Client: The target is a DUF4907 domain-containing protein from Flavobacterium.

Target sequence: MTTTNINTNSFWNFFQKLFLGSKQLQIVALVLFTTLFIACNKQPNTTLASIKTPTGWGYTISHNDKIIIKQSIIPVIDKNVSFRSEKDALKVGQLVIEKLNNNLSPTITKNDLNLLSIQL

Starting minibinder: SEEVRRRLEEILRRLREAVERGDDDAFWRIFDELLEFARENGLPRPEDFGFLFKASEVPPEVAYKILYLFYFGQ

Co-folded model of the target and the binder:
């Protein structure tokens, strides 16, 4: 008389006991996990920095100290030239960060450059 | 075109799935497919807009979010 019902119930009871026996640990882990999510969401490890280029200025955006975006030229214009000033490069880099934070496309348009008064 | 958009969406879905299962090697292989697909179809490529994704430096979940917004963000 071997029934799979007894083995199945023992298996589920064992798993349920593990979860119930560690329920306090699961609650602590959930709180810690939620706290980590809040910390990660509220501490974006995103940094903006300027770079010097042969024709002017650019910017980098880093996540956890790793460069994820490097823009050495002014986007969307007919010329392959850098920003004329560090200030202009950082204004565009900051807009990219704001677009990412607002779940918008991080691409820069000519209208964006005009609104930021970027010297061309 | 409708077919290029459908294929782009499929590649992005495969990238998302690689992130979800934690398969970093698959993610970066599919990323290379995306770059070739974009080149072949005249689509914007991330590197042309300054987006640098190096497997050793960028977590796939971060790269995926940026790629999704790059192609489908408002």
């Amino acid at each position: 008389m071997t029934t799979t019902n007894i083995n199945t119930n023992s298996f589920w009871n064992f798993f349920q006991k593990l979860f119930l026996g560690s329920k306090q640990l699961q609650i602590v882990a959930l709180v810690l996990f939620t706290t980590l999510f809040i910390a990660c969401n509220k501490q974006p490890n995103t940094t903006l920095a300027s770079i010097k280029t042969p024709t002017g200025w650019g910017y980098t955006i880093s996540h956890n100290d790793k460069i994820i975006i490097k823009q050495s030229i002014i986007p969307v214009i007919d010329k392959n030239v850098s920003f004329r000033s560090e200030k202009d490069a950082l204004k565009v880099g900051q807009l990219v960060i704001e677009k990412l934070n607002n779940n918008l496309s991080p691409t820069i348009t000519k209208n964006d450059l005009n609104l930021l008064s970027i010297q061309l | 075109s409708e077919e290029v958009r459908r294929r782009l969406e499929e590649i992005l879905r495969r990238l998302r799935e690689a992130v979800e299962r934690g398969d970093d090697d698959a993610f970066w292989r599919i990323f290379d497919e995306l770059l070739e697909f974009a080149r072949e179809n005249g689509l914007p490529r991330p590197e042309d807009f300054g987006f640098l994704f190096k497997a050793s430096e960028v977590p796939p979940e971060v790269a995926y979010k940026i790629l999704y917004l790059f192609y489908f963000g408002q």

Consultant: Every structure and outcome here is a computed prediction, with no binding measurements behind it.

Client: The first design changes the binder's phenylalanine 51 to aspartate and isoleucine 66 to valine. What happens?

Consultant: Phe51, in a loop, rests against target Ile69 and Pro106, while Ile66, in the third helix, grazes target Ile68 and Leu100. The design is predicted to bind far more weakly and has no reliable pose. Putting a charge against nonpolar residues is a plausible cause, though the two changes cannot be separated.

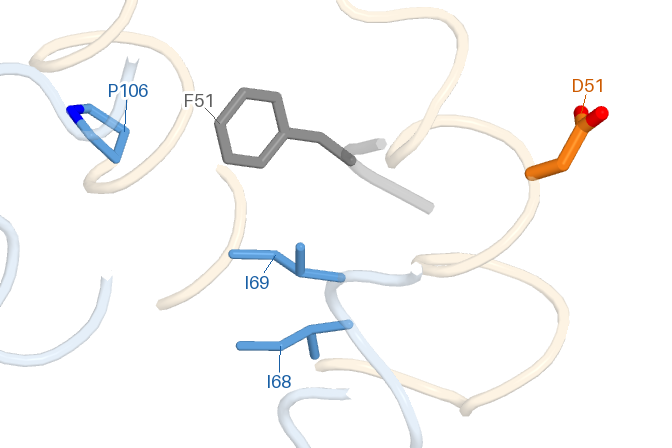
Phenylalanine 51 to aspartate, overlaid on the earlier pose, with the old side chain gray, the new one orange, and target Ile68, Ile69 and Pro106 blue. The close-ups each come from a single predicted structure, whose polar contacts are dashed; some don't hold up in repeat predictions, and the text doesn't count them.

Client: What about lysine 65 to threonine with glutamine 74 to histidine?

Consultant: Lys65, in the third helix, lightly contacts target Leu100 and Asn103, and the terminal Gln74 brushes target Leu104 and Ser105. Predicted affinity is much higher, so both changes enter the baseline. Thr65 has no consistent partner, and His74 keeps the same light contacts. Elsewhere, binder Phe49 gains target Pro75, Val76 and Ile108, while binder Leu69 loses target Leu104. The benefit may come from a resettling of the interface, and neither change can claim it alone.

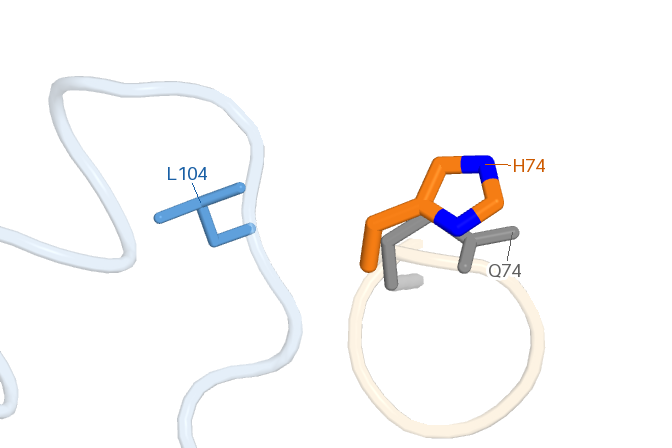
Glutamine 74 to histidine, beside target Leu104.

Client: And leucine 69 to glycine?

Consultant: Leu69, in the third helix, lies against target Asn103, and its backbone hydrogen-bonds to target Ser105. The change is predicted to destabilize the complex greatly, leaving no dependable placement. Glycine removes the side chain's packing and probably loosens the helix too.

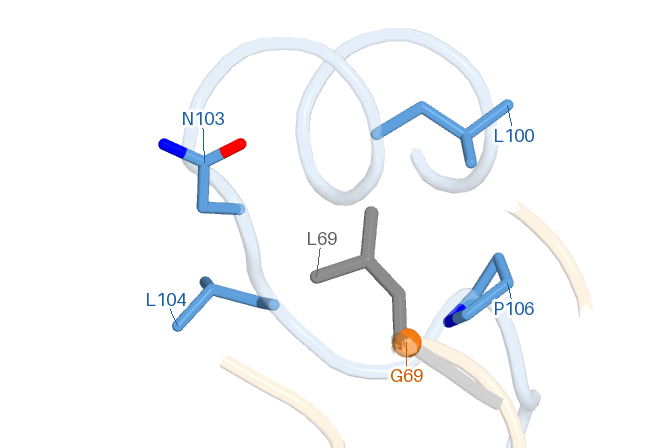
Leucine 69 to glycine, overlaid on the earlier pose near target Leu100, Asn103, Leu104 and Pro106.

Client: How does serine 56 to glutamate fare?

Consultant: In the baseline, this loop serine sits against target Lys66, hydrogen-bonds to it through its own backbone, and also bonds to the backbone of target Ile67. The design is far inferior by the score. Glu56 holds no lasting contact with the target, suggesting that a long, charged side chain cannot reproduce serine's close approach to that strand.

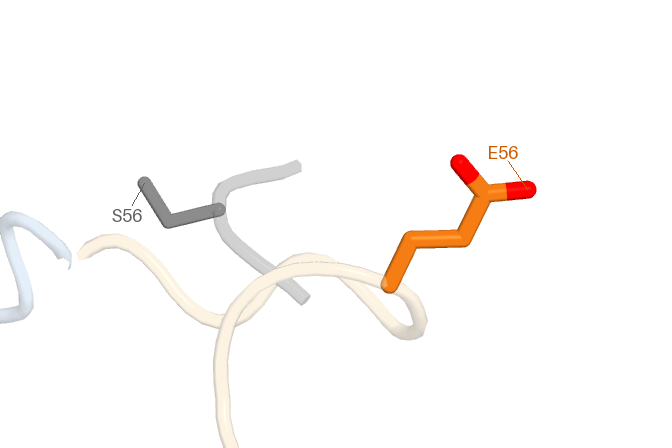
Serine 56 to glutamate, with the old binder overlaid on the new pose and no target residue near enough to draw.

Client: What does phenylalanine 49 to alanine do?

Consultant: Phe49 reaches from the binder's loop to target Pro75, Val76, Thr107 and Ile108. Alanine is predicted to weaken binding sharply. It only skims target Ile69 and Gln71. Binder His74 gains a backbone hydrogen bond with target Ser105, but binder Gly50 and Ser56 lose bonds to target Gln71 and Ile67, respectively, and binder Phe70 leaves target Pro106. A methyl group is probably too short to engage the Thr107 region.

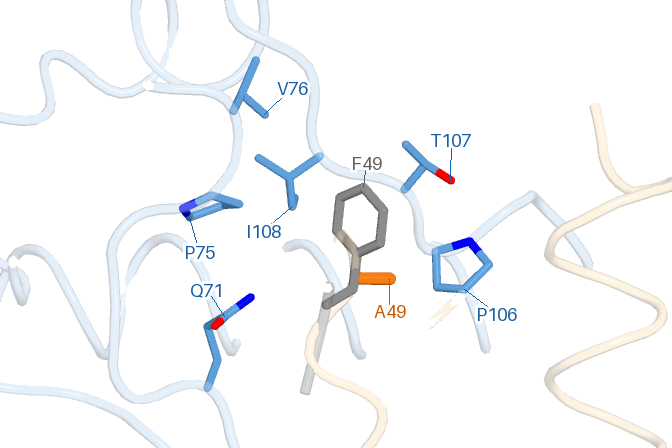
Phenylalanine 49 to alanine, among target Gln71, Pro75, Val76, Pro106, Thr107 and Ile108.

Client: Suppose we change phenylalanine 51 to threonine.

Consultant: Phe51 still covers target Ile69 and Pro106 in the baseline. Predicted affinity is much lower with threonine, and no convincing complex emerges. A small side chain bearing a hydroxyl is likely a poor partner for that nonpolar patch.

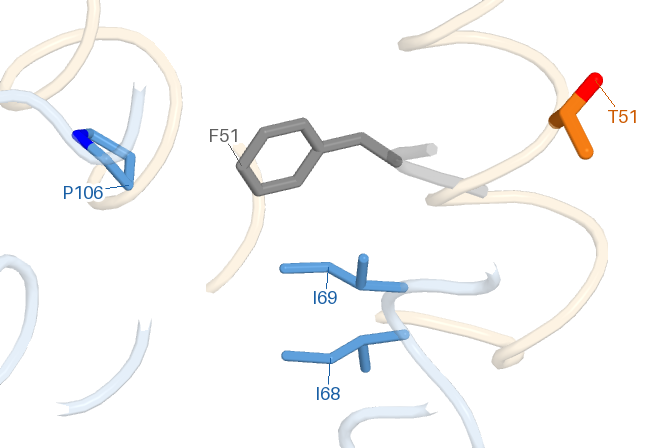
Phenylalanine 51 to threonine, superposed on the earlier pose by target Ile68, Ile69 and Pro106.

Client: What about phenylalanine 70 to tyrosine?

Consultant: Phe70, in the third helix, leans on target Pro106 and Thr107, with a hydrogen bond from its backbone to target Ser105. The design is predicted to bind much more weakly, and its placement is uncertain. Tyrosine adds only a hydroxyl, so the ring's tip may lack room or a polar partner.

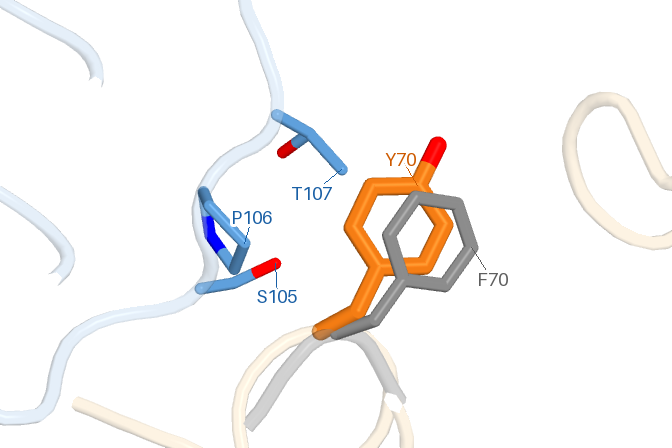
Phenylalanine 70 to tyrosine, overlaid on the earlier pose with target Ser105, Pro106 and Thr107.

Client: And glycine 50 to glutamine?

Consultant: This loop glycine pairs backbone to backbone with target Lys70 and also hydrogen-bonds to target Gln71. Glutamine is predicted to destabilize the complex severely, with no trustworthy pose. Glycine allows close approaches and backbone angles that other residues resist, and pairing with this strand may need that freedom.

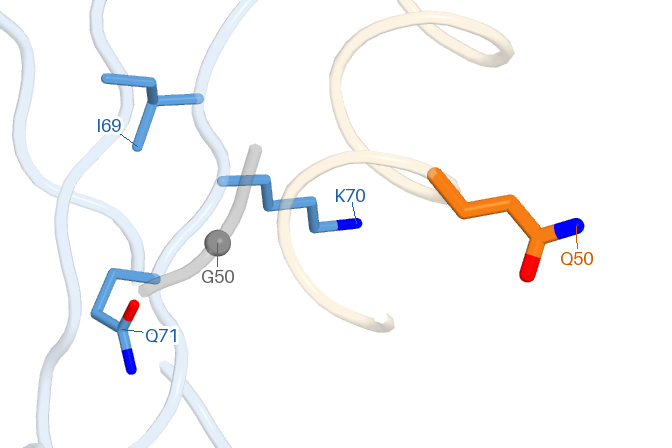
Glycine 50 to glutamine, set on the earlier pose beside target Ile69, Lys70 and Gln71.

Client: How does leucine 69 to threonine compare with the baseline?

Consultant: The leucine meets target Asn103 with its side chain and target Ser105 with its backbone. Threonine is far inferior by the score and gives no well-defined complex. It is shorter, more polar and branched next to the backbone, which could harm both the packing and the helix.

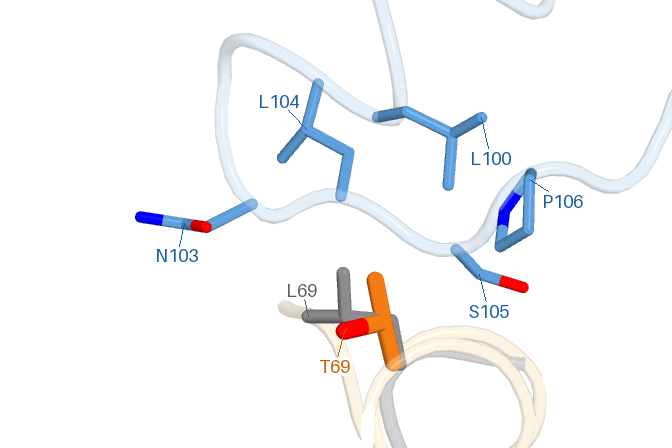
Leucine 69 to threonine, overlaid on the earlier pose near target Leu100 and Asn103 through Pro106.

Client: What follows from phenylalanine 49 to histidine?

Consultant: The phenyl ring spans target Pro75, Val76, Thr107 and Ile108. Predicted affinity is far lower with histidine. His49 retains only Thr107, and binder Leu52 stops packing against target Ile68. Histidine seems to give up nonpolar contact without gaining a hydrogen bond in return.

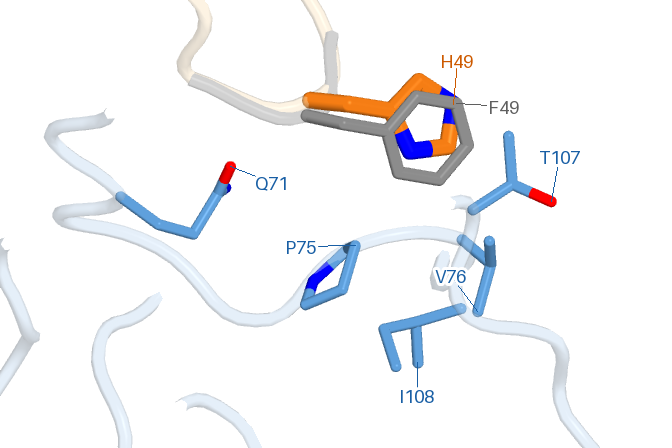
Phenylalanine 49 to histidine, with target Gln71, Pro75, Val76, Thr107 and Ile108.

Client: And phenylalanine 51 to serine?

Consultant: That replaces the ring lying on target Ile69 and Pro106. It is predicted to weaken binding greatly, and the binder cannot be placed with confidence. As with threonine, a small polar group probably leaves the hydrophobic surface poorly covered.

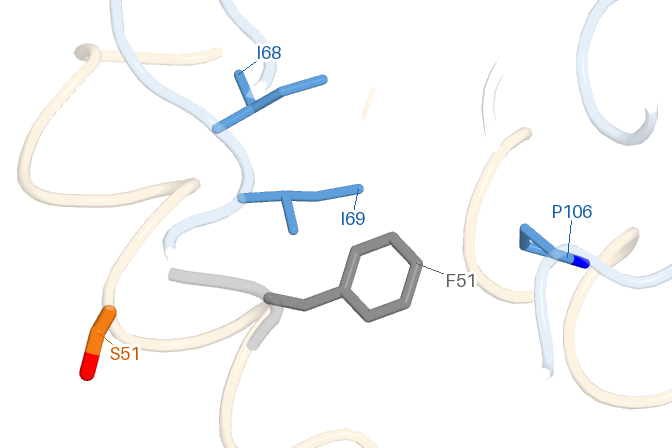
Phenylalanine 51 to serine, superposed on the earlier pose near target Ile68, Ile69 and Pro106.

Client: What about phenylalanine 51 to isoleucine?

Consultant: The ring's partners are again target Ile69 and Pro106. This design is predicted to bind more tightly and becomes the baseline. Ile51 nestles against target Ile69 alone, and binder Ile66 now presses on target Ile68. Binder Leu52 loses its packing and backbone bond with Ile68, and binder Leu69 loses its bond to target Ser105. Since the similarly branched threonine fares poorly, position 51 appears to need hydrophobic bulk, though not necessarily a ring.

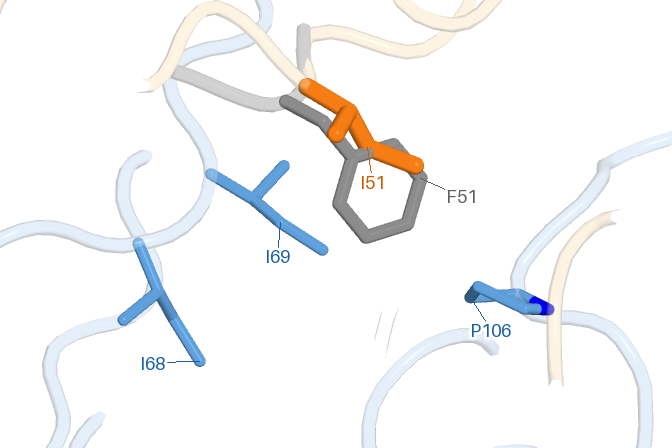
Phenylalanine 51 to isoleucine, beside target Ile68, Ile69 and Pro106.

Client: What happens with leucine 52 to proline plus histidine 74 to glutamine?

Consultant: Loop residue Leu52 now just grazes target Lys70, and His74 brushes target Asn103, Leu104 and Ser105. The pair is predicted to destabilize the complex markedly. Pro52 lightly touches target Ile68, Gln74 pairs its backbone with that of target Asn103, and binder Val62 loses target His63. Proline restricts the backbone and lacks an amide hydrogen, so it may distort the loop, but either change could be responsible.

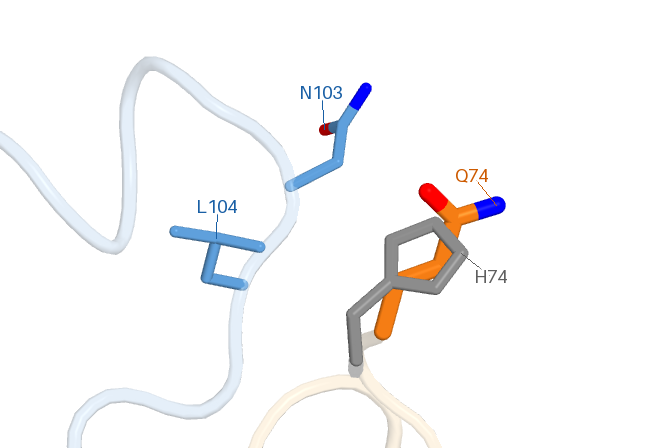
Histidine 74 to glutamine, near target Asn103 and Leu104.

Client: How does phenylalanine 70 to valine fare?

Consultant: Phe70 lies across target Pro106 and Thr107, its backbone bonded to target Ser105. The valine design is predicted to bind far more weakly, without a credible pose. Valine probably cannot reach as far as the ring, and it suits a helix less well.

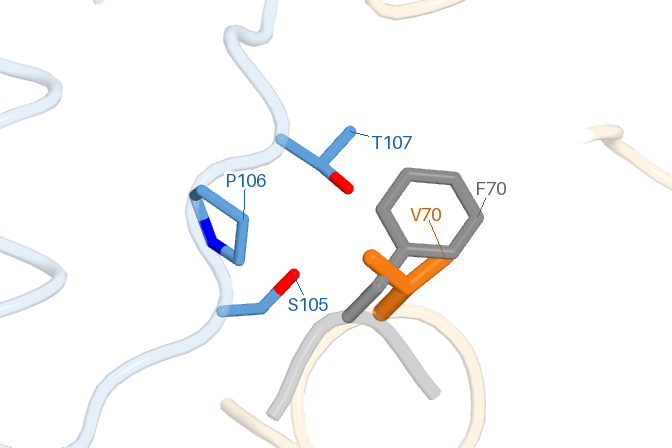
Phenylalanine 70 to valine, with target Ser105, Pro106 and Thr107.

Client: And phenylalanine 70 to tyrosine, now that the baseline carries Ile51?

Consultant: Phe70 has the same target partners as before: Ser105, Pro106 and Thr107. Tyrosine is again far inferior by the score, and the arrangement is again unresolved. The repeat suggests that the hydroxyl is unwelcome whether position 51 holds phenylalanine or isoleucine.

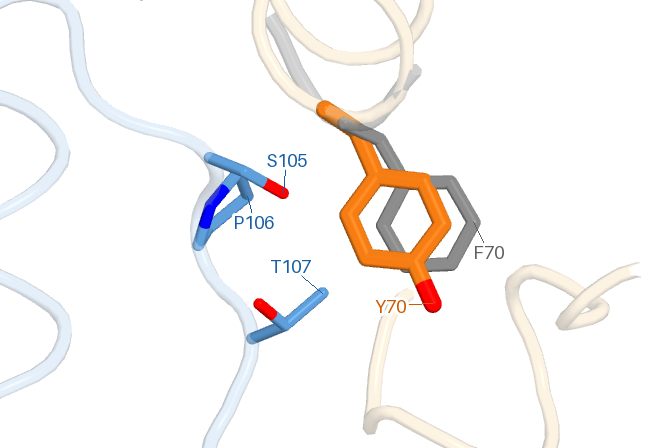
Phenylalanine 70 to tyrosine, laid over the earlier pose beside target Ser105, Pro106 and Thr107.

Client: What about phenylalanine 53 to tyrosine together with leucine 69 to valine?

Consultant: Phe53, in the loop, skims target Ile68, and Leu69 rests on target Asn103. Predicted affinity is much lower. Yet Tyr53 lies against target Lys70, Val69 keeps Asn103, binder Ile51 gains target Pro106, and binder Leu52 recovers its backbone bond with target Ile68. These contacts do not explain the result, and neither change is tested alone.

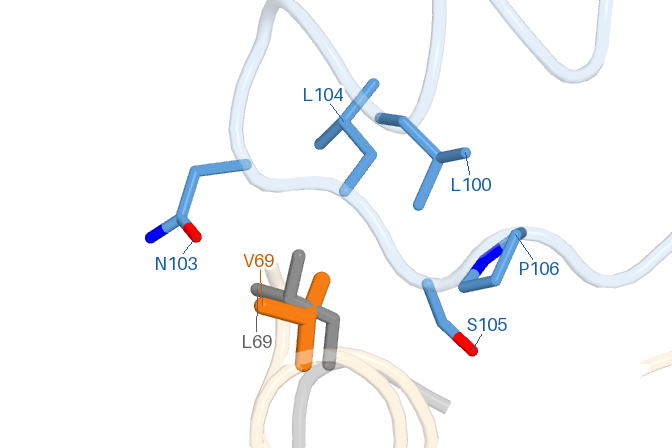
Leucine 69 to valine, near target Leu100 and Asn103 through Pro106.

Client: What does leucine 69 to serine do?

Consultant: Leu69's partner in the baseline remains target Asn103. Serine is predicted to weaken binding substantially. It makes only glancing contact with target Leu104, Ser105 and Pro106, and is probably too small and polar to fill leucine's place against that loop.

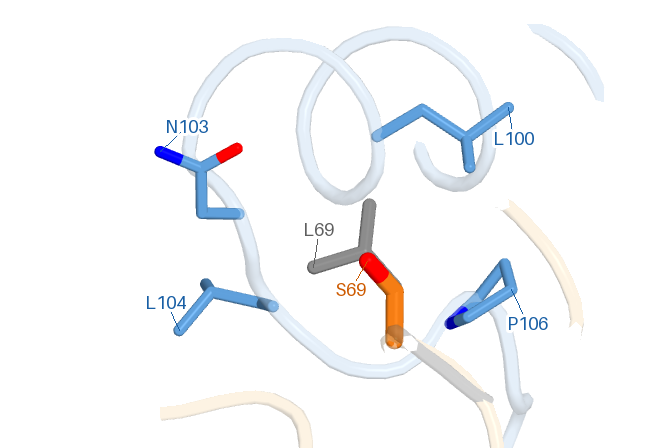
Leucine 69 to serine, with target Leu100, Asn103, Leu104 and Pro106.

Client: And leucine 69 to phenylalanine?

Consultant: The leucine starts from that same contact with target Asn103. The change is predicted to destabilize the complex strongly. Phe69 still meets Asn103, but binder Val62 parts from target His63. The larger ring may displace the helix, which would mean that shape matters here as well as hydrophobicity.

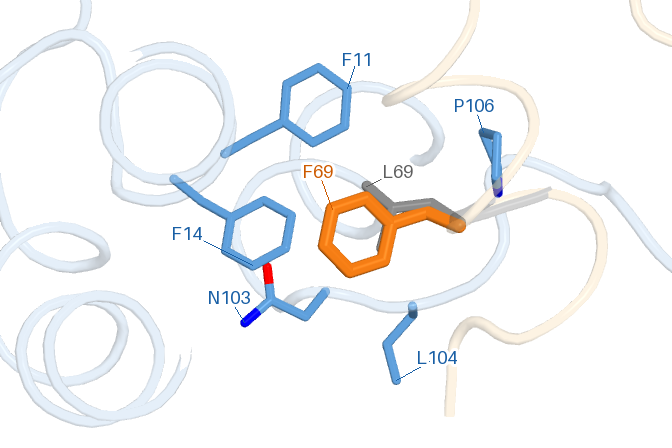
Leucine 69 to phenylalanine, with the old binder overlaid on the new pose near target Phe11, Phe14, Asn103, Leu104 and Pro106.

Client: How does phenylalanine 49 to glutamine fare?

Consultant: Phe49 contacts target Pro75, Val76, Thr107 and Ile108. Glutamine is predicted to strengthen binding and joins the baseline. Gln49 stays against Thr107 and hydrogen-bonds to the backbone of Ile108. Binder Leu69 regains target Leu104 and its bond to target Ser105, and binder His74 also forms a backbone bond with Ser105. Binder Gly50 loses its bond to target Gln71, and binder Phe70 loses target Thr107. Glutamine's hydrogen bond may repay the lost ring packing. Neither alanine nor histidine makes that bond, although both appear on an earlier baseline.

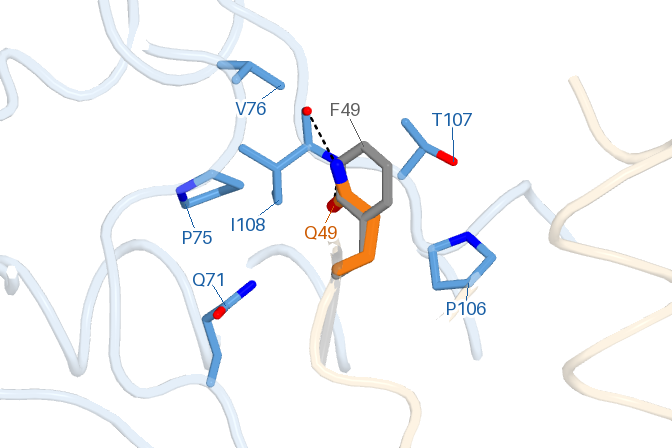
Phenylalanine 49 to glutamine, among target Gln71, Pro75, Val76, Pro106, Thr107 and Ile108.

Client: Which design is best overall?

Consultant: The one combining phenylalanine 49 to glutamine, phenylalanine 51 to isoleucine, lysine 65 to threonine and glutamine 74 to histidine. It is far superior to the start by the score, and its interface is predicted with confidence.

Its sequence: SEEVRRRLEEILRRLREAVERGDDDAFWRIFDELLEFARENGLPRPEDQGILFKASEVPPEVAYTILYLFYFGH

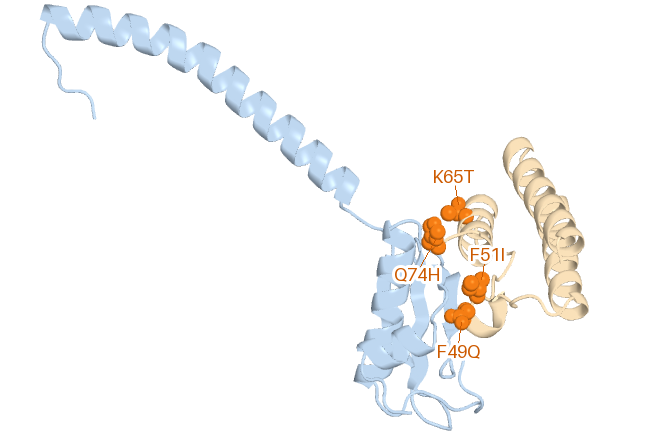
The whole final complex, with the target pale blue, the binder pale orange and the side chains that differ from the start as orange spheres.

Client: So what does this target want from a binder?

Consultant: The predictions favor a binder loop running along the target strand from Lys66 to Gln71. Binder Gly50 pairs with the backbone of target Lys70, and the backbone of binder Asp48 bonds to target Gln71. Position 51 favors a sizeable hydrophobic side chain against target Ile69, with isoleucine the best tried. Position 49 favors glutamine, which reaches the backbone of target Ile108, followed by phenylalanine with its broader packing.

They also favor a helix set against the target loop around Asn103 to Pro106. Binder Leu69 covers Asn103 and Leu104, binder Phe70 covers Pro106, and both join binder His74 in bonding to target Ser105 through their backbones. Binder Glu57 against target Lys66, Val62 against target His63, and Val58 and Ile66 against target Ile68 complete the interface. Thr65 and His74 are supported only as a pair.

The predictions argue against alanine or histidine at 49, glutamine at 50, small polar residues at 51 and glutamate in place of Ser56. They also disfavor shrinking Leu69 or making it phenylalanine, and putting tyrosine or valine at 70. Aspartate at 51 and proline at 52 are suspect as well, though each appears only alongside another change.